# Substitutions in a minibinder against aldose epimerase

The target is aldose epimerase from Bacteroidota.

Target sequence: MIYLENTELKIAIAEKGAELQQVFNKETQLDYLWSGDPVFWGKKSPVLFPIVGTLKNNQFSHNGETYSLSRHGFARDKNFKLTESSPNRVCLTLDADAETLAQYPFLFRFSIVYEINKNKLSCSYQITNIDVKPLYFSVGAHPAFKVPLEDHYPFNNYYLEFDQSELAGRWPITAEGLIDENPVPFFQSNNRINLSKELFYGDALVFKQLDSSSIRLCNDQSQHGFTFSWAEFPYMGIWSAKDASFVCLEPWCGIADSVNATGELREKEGMMLLTPGQNTHRTWTIELY

Starting binder sequence: VEIEFENRDALIYFLARYLRVHGYPAYGNTVPEIERLLSGYSDEELEELLAEIMAVIDVMNDR

A model of the two together, with the target as the first chain:
């Protein structure tokens, strides 16, 4: 277990999957992260790499070869190495090995940087292609935030407030975890989702066309909440397990296979490409009040 | 997923919460009612039920 702490925040991170385990604000005395109660859902903030969501038949093809790769990829199940540490910043790194190459034939370096400053936590995904060929990947966040933040309020006292009005439809998910062909109307020039347990009974809310880059968790009877911000993540998932006391805010650089996916990795919607030696990074931030 | 239980009562409480939340009314309609039913199970019966529930939990944790 790796800890970050300043005067306002206490953060715990597991080496397994580089997964956030605790996000505590000492000023508010609140836990912002889901408990991981296995009755509902035993994870808290899994990191999604080298794919987001489900591949059709749990497989992809690349250059005439077929590889098996399960939902959300393997990073969440691997032990990361602590490669950098300071009072307010840690870097955890996963390198390709024989096991990863059997499922995903690319040499990569994947680092996750957690940093705290005052009441803000940031998470940066850093991907480097250390192979001699082009590398195709996705990366995504899956943090589960506790709702209600204060246990005496009901779940439906809370709402998500987007930073501007939205028109995006939502993309339904099949029983197999695939993205359906067509969006369904959802936003109608509004900037708010009122939270209810029923909202997630069908599956996650998936968006491809949000104009917003931040979401607030709000309760009109409380001064406590958060602002969650992301940059350069084309997709957003919003989810909870049936009747659970959390909401996941999931910025993705990638998306599950569509029902029409061919299985070819280079043709897959939302894949990112790195040429040999190239790197990239993507960051989300949460301000906890 | 590995879940460790402090004692038999902790295991029974976990199973009862799961059955209540996931809609198994043949076991009872409240957590205490389900706990009373499960208290009459043998250790082998509890382990079998746990194994069935853990298979479902493993699928849920893929989300």
């Amino acid at each position: 277990m790796i800890y970050l702490e300043n005067t306002e925040l206490k953060i715990a991170i597991a080496e397994k999957g580089a997964e956030l385990q605790q996000v505590f604000n000492k000023e508010t005395q609140l836990d912002y992260l889901w408990s991981g109660d296995p009755v509902f859902w035993g994870k808290k903030s899994p990191v999604l790499f080298p794919i987001v969501g489900t591949l059709k038949n749990n497989q992809f093809s690349h250059n005439g070869e077929t590889y098996s790769l399960s939902r959300h990829g393997f990073a969440r199940d691997k032990n990361f190495k602590l490669t950098e540490s300071s009072p307010n910043r840690v870097c955890l790194t996963l390198d390709a090995d024989a096991e990863t190459l059997a499922q995903y034939p690319f040499l990569f370096r994947f680092s996750i940087v957690y940093e705290i400053n005052k009441n803000k936590l940031s998470c940066s995904y850093q991907i480097t292609n250390i192979d001699v060929k082009p590398l195709y990947f996705s990366v995504g966040a899956h943090p589960a935030f506790k709702v209600p933040l204060e246990d005496h309020y009901p779940f439906n006292n809370y709402y998500l407030e987007f930073d501007q009005s939205e028109l995006a439809g939502r993309w339904p998910i099949t029983a197999e975890g695939l993205i359906d062909e067509n969006p369904v109307p959802f936003f109608q020039s509004n900037n708010r989702i009122n939270l209810s347990k029923e909202l997630f009974y069908g599956d996650a809310l998936v968006f491809k066309q949000l104009d917003s880059s931040s979401i607030r968790l709000c309760n009109d009877q409380s001064q406590h909440g958060f602002t969650f911000s992301w940059a350069e993540f084309p997709y957003m998932g919003i989810w909870s397990a049936k009747d659970a006391s959390f909401v996941c805010l999931e910025p993705w650089c990638g998306i599950a296979d569509s029902v029409n996916a061919t299985g070819e990795l280079r043709e897959k919607e939302g894949m990112m490409l790195l040429t040999p030696g190239q790197n990239t990074h993507r960051t989300w931030t949460i301000e906890l009040y | 997923v590995e879940i460790e239980f402090e004692n038999r009562d902790a295991l029974i409480y976990f199973l009862a919460r799961y059955l209540r939340v996931h809609g198994y009314p043949a076991y009872g309609n409240t957590v205490p009612e389900i706990e009373r039913l499960l208290s009459g199970y043998s250790d082998e019966e509890l382990e079998e039920l746990l194994a069935e529930i853990m298979a479902v939990i493993d699928v849920m944790n893929d989300r």

All structures and binding changes here are computed rather than measured, and reflect how a structure prediction model rates each variant's interface.

## Design 1: R17V and D62W

In the starting binder, the current lead, Arg17 forms a salt bridge with target Asp37 and touches target Val39. Binder Asp62 forms a salt bridge with target Arg76 and backbone hydrogen bonds to target Arg71 and Arg76. Do R17V and D62W together improve predicted binding?

Result: No, predicted binding declines sharply. The model cannot place the binder reliably. Removing both salt bridges is a plausible cause.

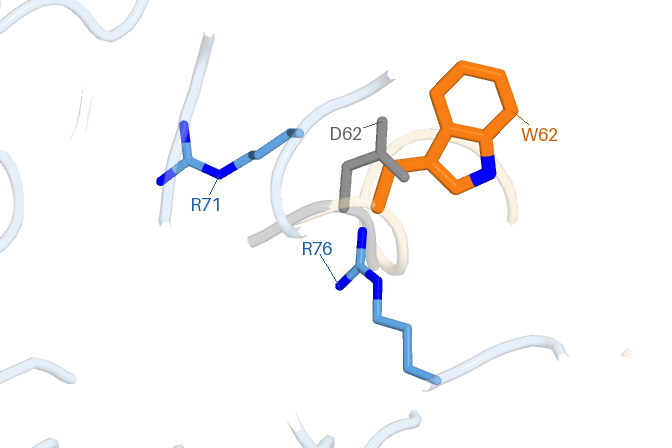
D62W near target Arg71 and Arg76, with the old side chain gray, the new one orange and target residues blue. Dashes in these pictures mark polar contacts in a single prediction; some don't hold up in repeat predictions, and the text doesn't count them.

## Design 2: F14I and R17K

On the binder's first helix, Phe14 rests against target Pro38 and Val39, while Arg17 pairs with target Asp37. Could F14I with R17K tighten the modelled hold?

Result: No, a far looser hold is predicted. No dependable bound arrangement emerges, so the substitutions' roles are unclear, although keeping the positive charge does not rescue this pair.

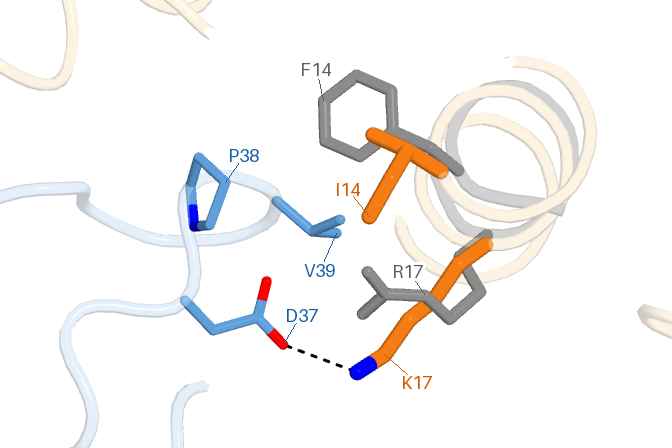
F14I and R17K beside target Asp37, Pro38 and Val39.

## Design 3: H22I and R63H

Binder His22 hydrogen-bonds to the backbone of target Val39. The binder's terminal Arg63 forms a salt bridge with target Asp203, touches target Trp239 and lies near the like-charged target Arg71. Is H22I with R63H predicted to be affinity-enhancing, affinity-reducing or neutral?

Result: Affinity-reducing, in the model. Binder Ile22 makes no lasting contact, while His63 replaces the salt bridge with hydrogen bonds to target Arg71, Asp203 and Trp239. Either substitution could be responsible.

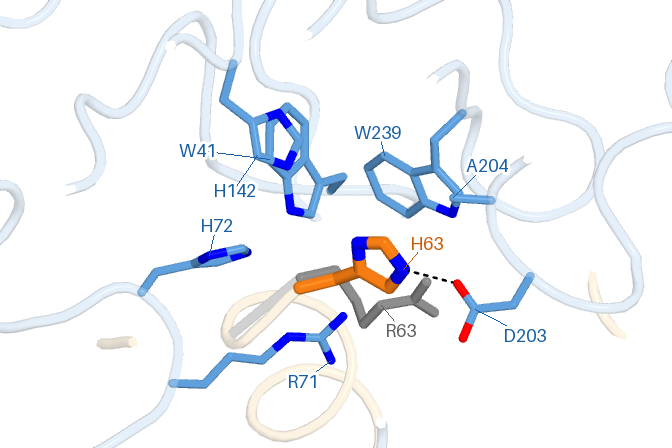
R63H among target Arg71, His72, His142, Asp203 and Trp239.

## Design 4: I57F and R63W

Ile57, on the binder's third helix, grazes target Pro38, and binder Arg63 pairs with target Asp203. Would I57F with R63W be expected to hurt binding?

Result: Yes, the pair is predicted to hurt badly. The binder's placement becomes uncertain. Added bulk or the lost charge may be to blame.

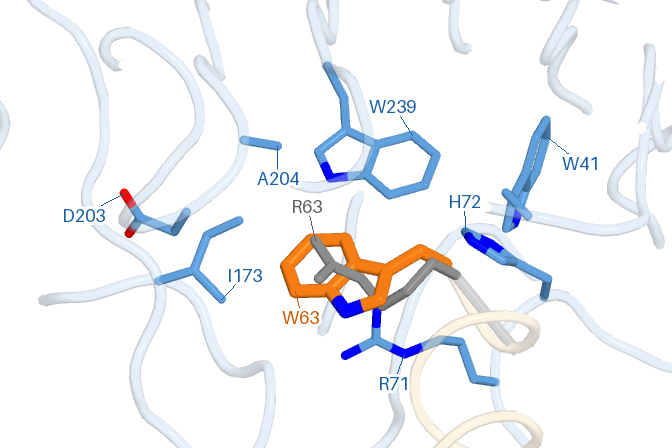
R63W among target Trp41, Arg71, His72, Asp203 and Trp239.

## Design 5: R17V

R17V alone replaces the binder arginine that reaches target Asp37 and Val39. Do the predictions make it a priority?

Result: No, deprioritize it; predicted binding falls. Valine still touches target Val39, but the salt bridge disappears, a likely cause, and binder Phe14 leaves target Pro38. The steeper fall in design 1 suggests that D62W adds harm of its own.

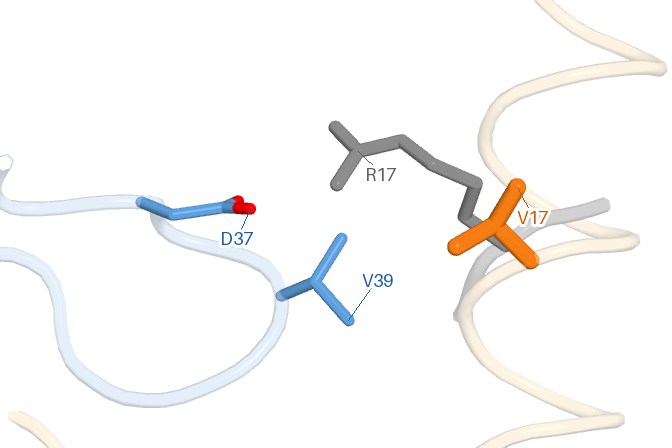
R17V beside target Asp37 and Val39.

## Design 6: I57Y

Binder Ile57 makes only glancing contact with target Pro38. Is I57Y deleterious to predicted binding?

Result: Yes, it is modelled as deleterious. Tyrosine lies against target Pro38 and hydrogen-bonds to the backbone of target Gly42, while binder Asn61 gains a backbone hydrogen bond to target Lys43. These added contacts do not explain the decline.

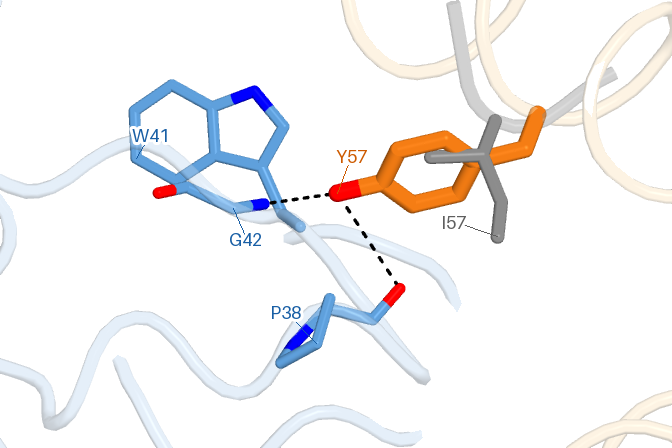
I57Y near target Pro38, Trp41 and Gly42.

## Design 7: I3L and A26Q

Both positions lie in binder loops, where Ile3 touches target Pro38 and Ala26 has no stable target contact. Does the version with I3L and A26Q improve on the current lead's predicted binding?

Result: Yes, predicted binding improves, and both substitutions carry forward. Binder Leu3 still touches target Pro38, and binder Gln26 finds no steady partner on the target. Leucine may fit the proline ring better, but neither substitution can be credited separately.

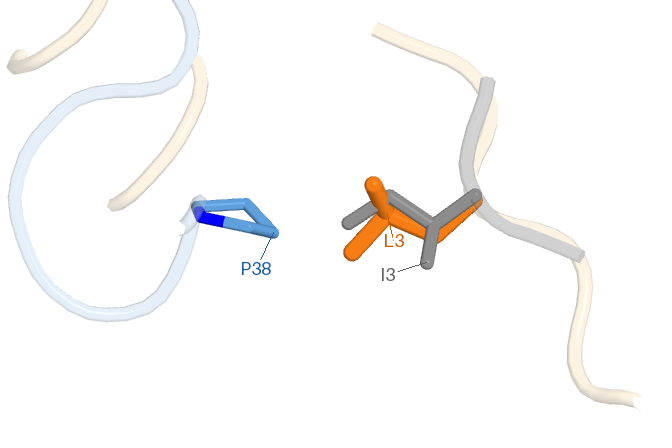
I3L beside target Pro38.

## Design 8: M60F

In the current lead's third helix, Met60 brushes target Val39, Phe40 and Trp41. Could M60F give a tighter predicted hold?

Result: No, the modelled hold loosens. The ring meets target Trp41, Trp239 and Ala241, but binder Asp62 and Arg63 stop packing against target Arg71. A rigid ring may displace the binder's tail where flexible methionine does not.

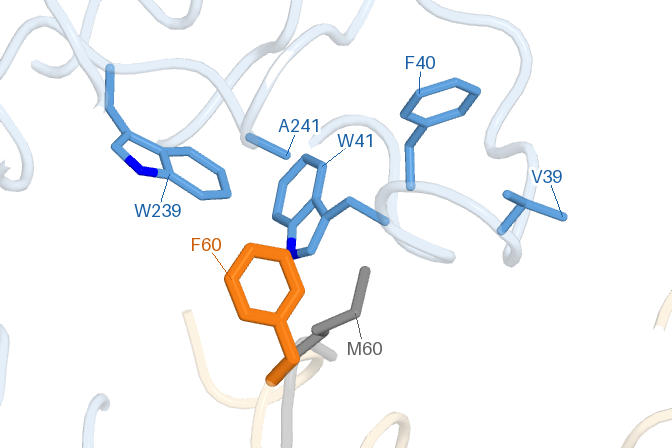
M60F among target Val39, Phe40, Trp41, Trp239 and Ala241.

## Design 9: R63H

Binder Arg63 pairs with target Asp203, leans on target Arg71 and Trp239, and makes backbone hydrogen bonds to target His72 and His142. Does the model class R63H alone as affinity-enhancing, affinity-reducing or neutral?

Result: Neutral, by prediction, so the current lead keeps arginine. Histidine retains the packing and hydrogen-bonds to target Asp203 and Trp239, perhaps offsetting the lost salt bridge and bond to target His72. This points toward H22I as the liability in design 3, although the backgrounds differ.

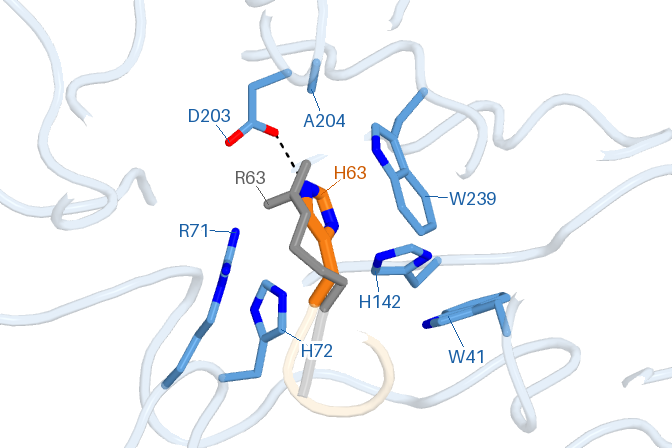
R63H with target Arg71, His72, His142, Asp203 and Trp239.

## Design 10: Y18F

Tyr18, on the binder's first helix, sits against target Val39. Would Y18F hurt how the binder is predicted to stick?

Result: No, it is expected to help, and it joins the current lead. Phenylalanine keeps the same contact. Without the polar hydroxyl, the ring may better suit the nonpolar valine.

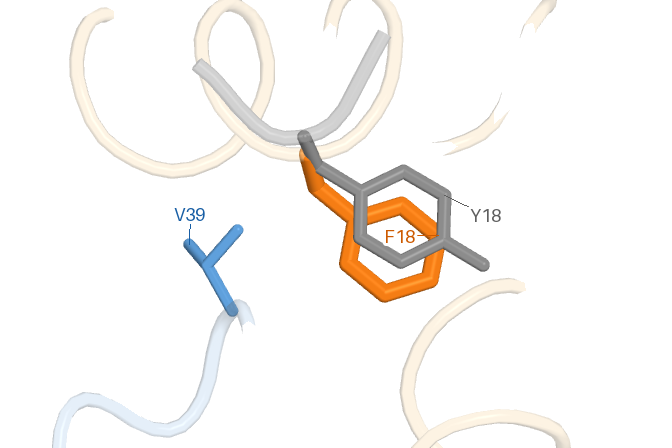
Y18F beside target Val39.

## Design 11: R20E

Binder Arg20, also on the first helix, has no persistent contact with the target. Should R20E be prioritized on predicted binding?

Result: Yes, prioritize it; computed binding rises, and the substitution is kept. Glutamate makes no steady contact either, so contacts cannot explain the gain. The charge reversal might act through longer-range electrostatics or the binder's own helix.

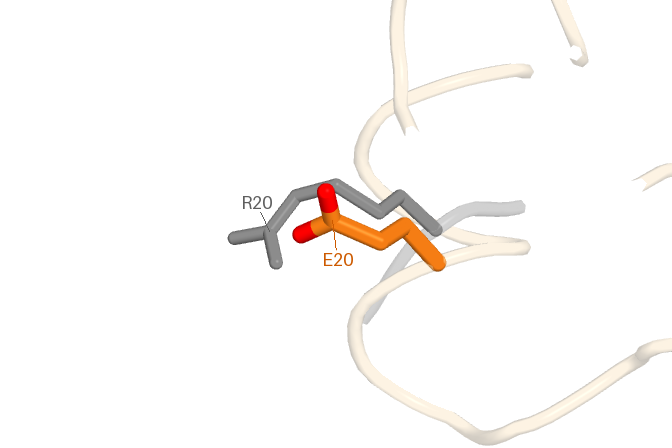
R20E, with no target residue close enough to draw.

## Design 12: F14H

Binder Phe14 covers target Pro38 and Val39. Is F14H deleterious to modelled binding?

Result: Yes, it is predicted to be severely deleterious. Histidine touches target Pro38 but loses target Val39. This patch probably needs a large nonpolar ring, which would also fit the outcome of design 2.

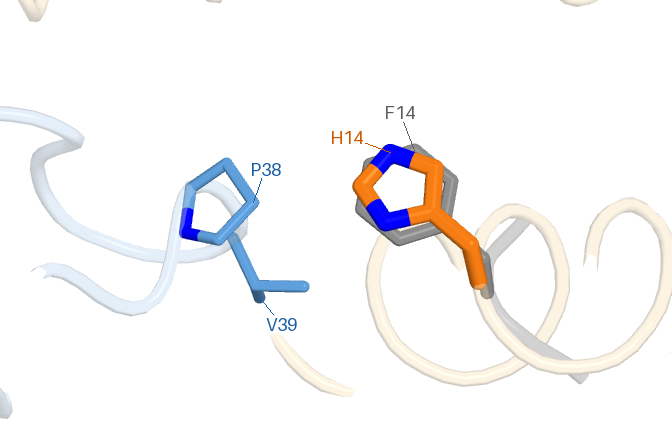
F14H beside target Pro38 and Val39.

## Design 13: V21S and N61L

Binder Val21 nestles against target Val39 and Phe40, and binder Asn61 hydrogen-bonds to the backbone of target Gly42. Compared with the current lead, do V21S and N61L improve predicted binding?

Result: No, predicted binding declines. Serine keeps only target Phe40, while leucine touches target Gly42 and Lys43 without the hydrogen bond. Either loss may matter.

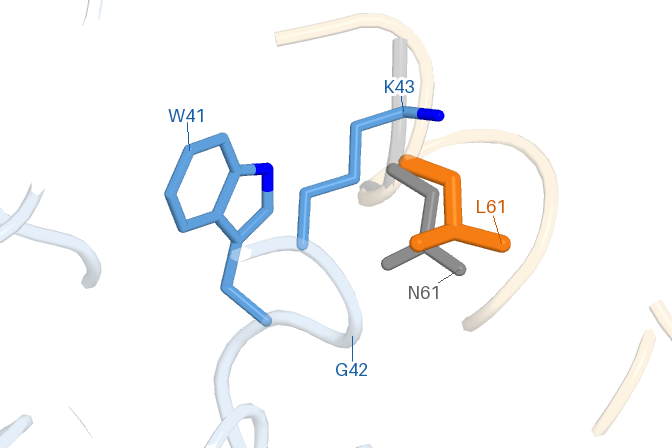
N61L near target Trp41, Gly42 and Lys43.

## Design 14: I57R

Binder Ile57 only just reaches target Pro38. Could I57R tighten the computed hold?

Result: No, a much looser hold is expected. Arginine rests on target Pro38, which does not explain the drop. Since tyrosine also fares worse, as does phenylalanine in a pair, this position may tolerate large side chains poorly, and charge may add a penalty.

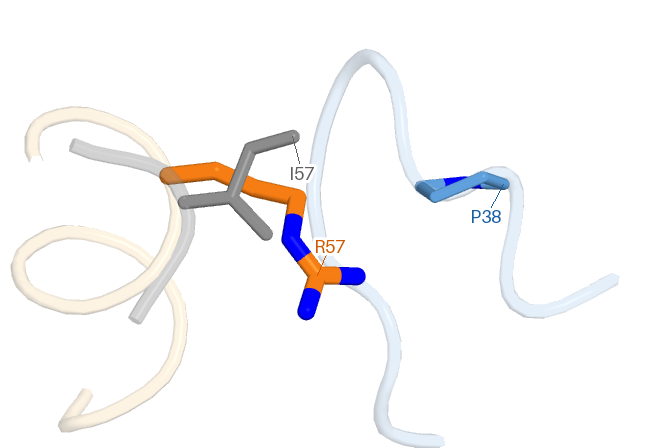
I57R beside target Pro38.

## Design 15: H22N

His22, on the binder's first helix, hydrogen-bonds to the backbone of target Val39. Is the predicted effect of H22N affinity-enhancing, affinity-reducing or neutral?

Result: Neutral in the model, and histidine stays. Asparagine preserves the bond, and extra packing by binder Ile57 and Asn61 brings no clear benefit. The hydrogen bond, which isoleucine's side chain cannot make, seems to matter more than the ring.

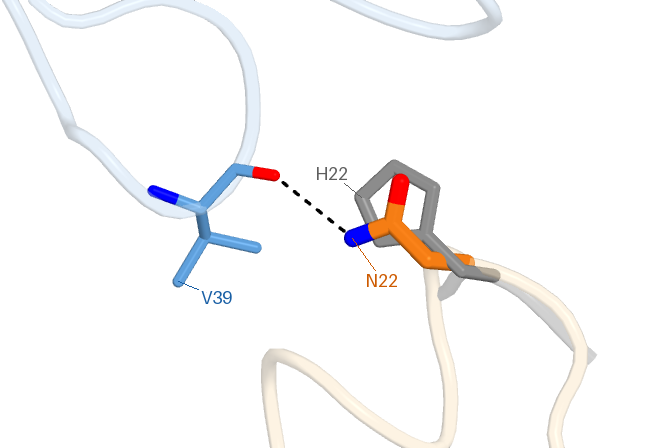
H22N beside target Val39.

## Design 16: V21Y

Binder Val21 contacts target Val39 and Phe40. Would V21Y be expected to hurt binding?

Result: Yes, it is predicted to hurt. Tyrosine keeps both contacts and reaches target Lys242, hydrogen-bonding to its backbone, but binder Asp62 loses its backbone hydrogen bond to target Arg76. The larger side chain may shift how the binder sits.

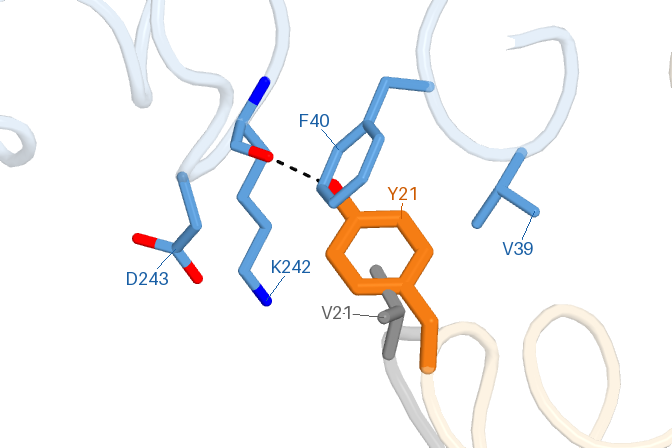
V21Y among target Val39, Phe40, Lys242 and Asp243.

## Design 17: F18Y

Binder Phe18 lies against target Val39. Do the predictions support prioritizing F18Y?

Result: No, deprioritize it; modelled binding falls. Tyrosine keeps that contact, but binder Met60 loses its contact with target Phe40. This mirrors design 10 and supports the inference that the hydroxyl is unwelcome here.

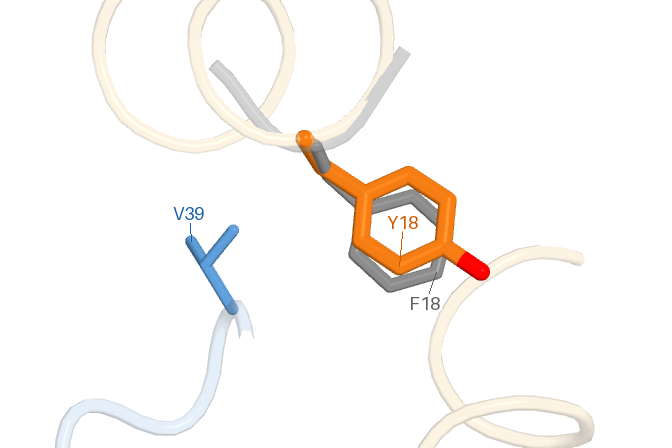
F18Y beside target Val39.

## The overall best design

Design 11 ranks best, carrying I3L, Y18F, R20E and A26Q. Its interface is confidently modelled, and its predicted binding is far better than the starting binder's.

Final sequence: VELEFENRDALIYFLARFLEVHGYPQYGNTVPEIERLLSGYSDEELEELLAEIMAVIDVMNDR

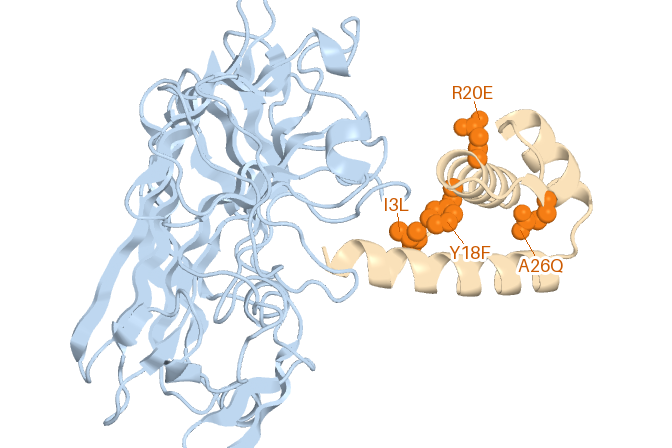
The final complex, with the target pale blue, the binder pale orange and side chains that differ from the start as orange spheres.

## What this target wants from a binder

The predictions favor nonpolar cover for the target loop bearing Pro38, Val39 and Phe40. The binder supplies it with phenylalanines at 14 and 18, a compact valine at 21, leucine at 3 and flexible methionine at 60.

Around that patch, they favor polar partners. Binder Arg17 pairs with target Asp37, and binder Asp62 with target Arg76. Binder position 63 accepts arginine or histidine against target Asp203 and Trp239. Histidine or asparagine at binder position 22 bonds to the target backbone, as does binder Asn61, whose contribution is not isolated. Away from direct contact, glutamate is favored over arginine at binder position 20.

The predictions argue against histidine at binder position 14, loss of the salt bridge at 17, a hydroxyl at 18, and larger side chains at 21, 57 or 60, even when they add contacts.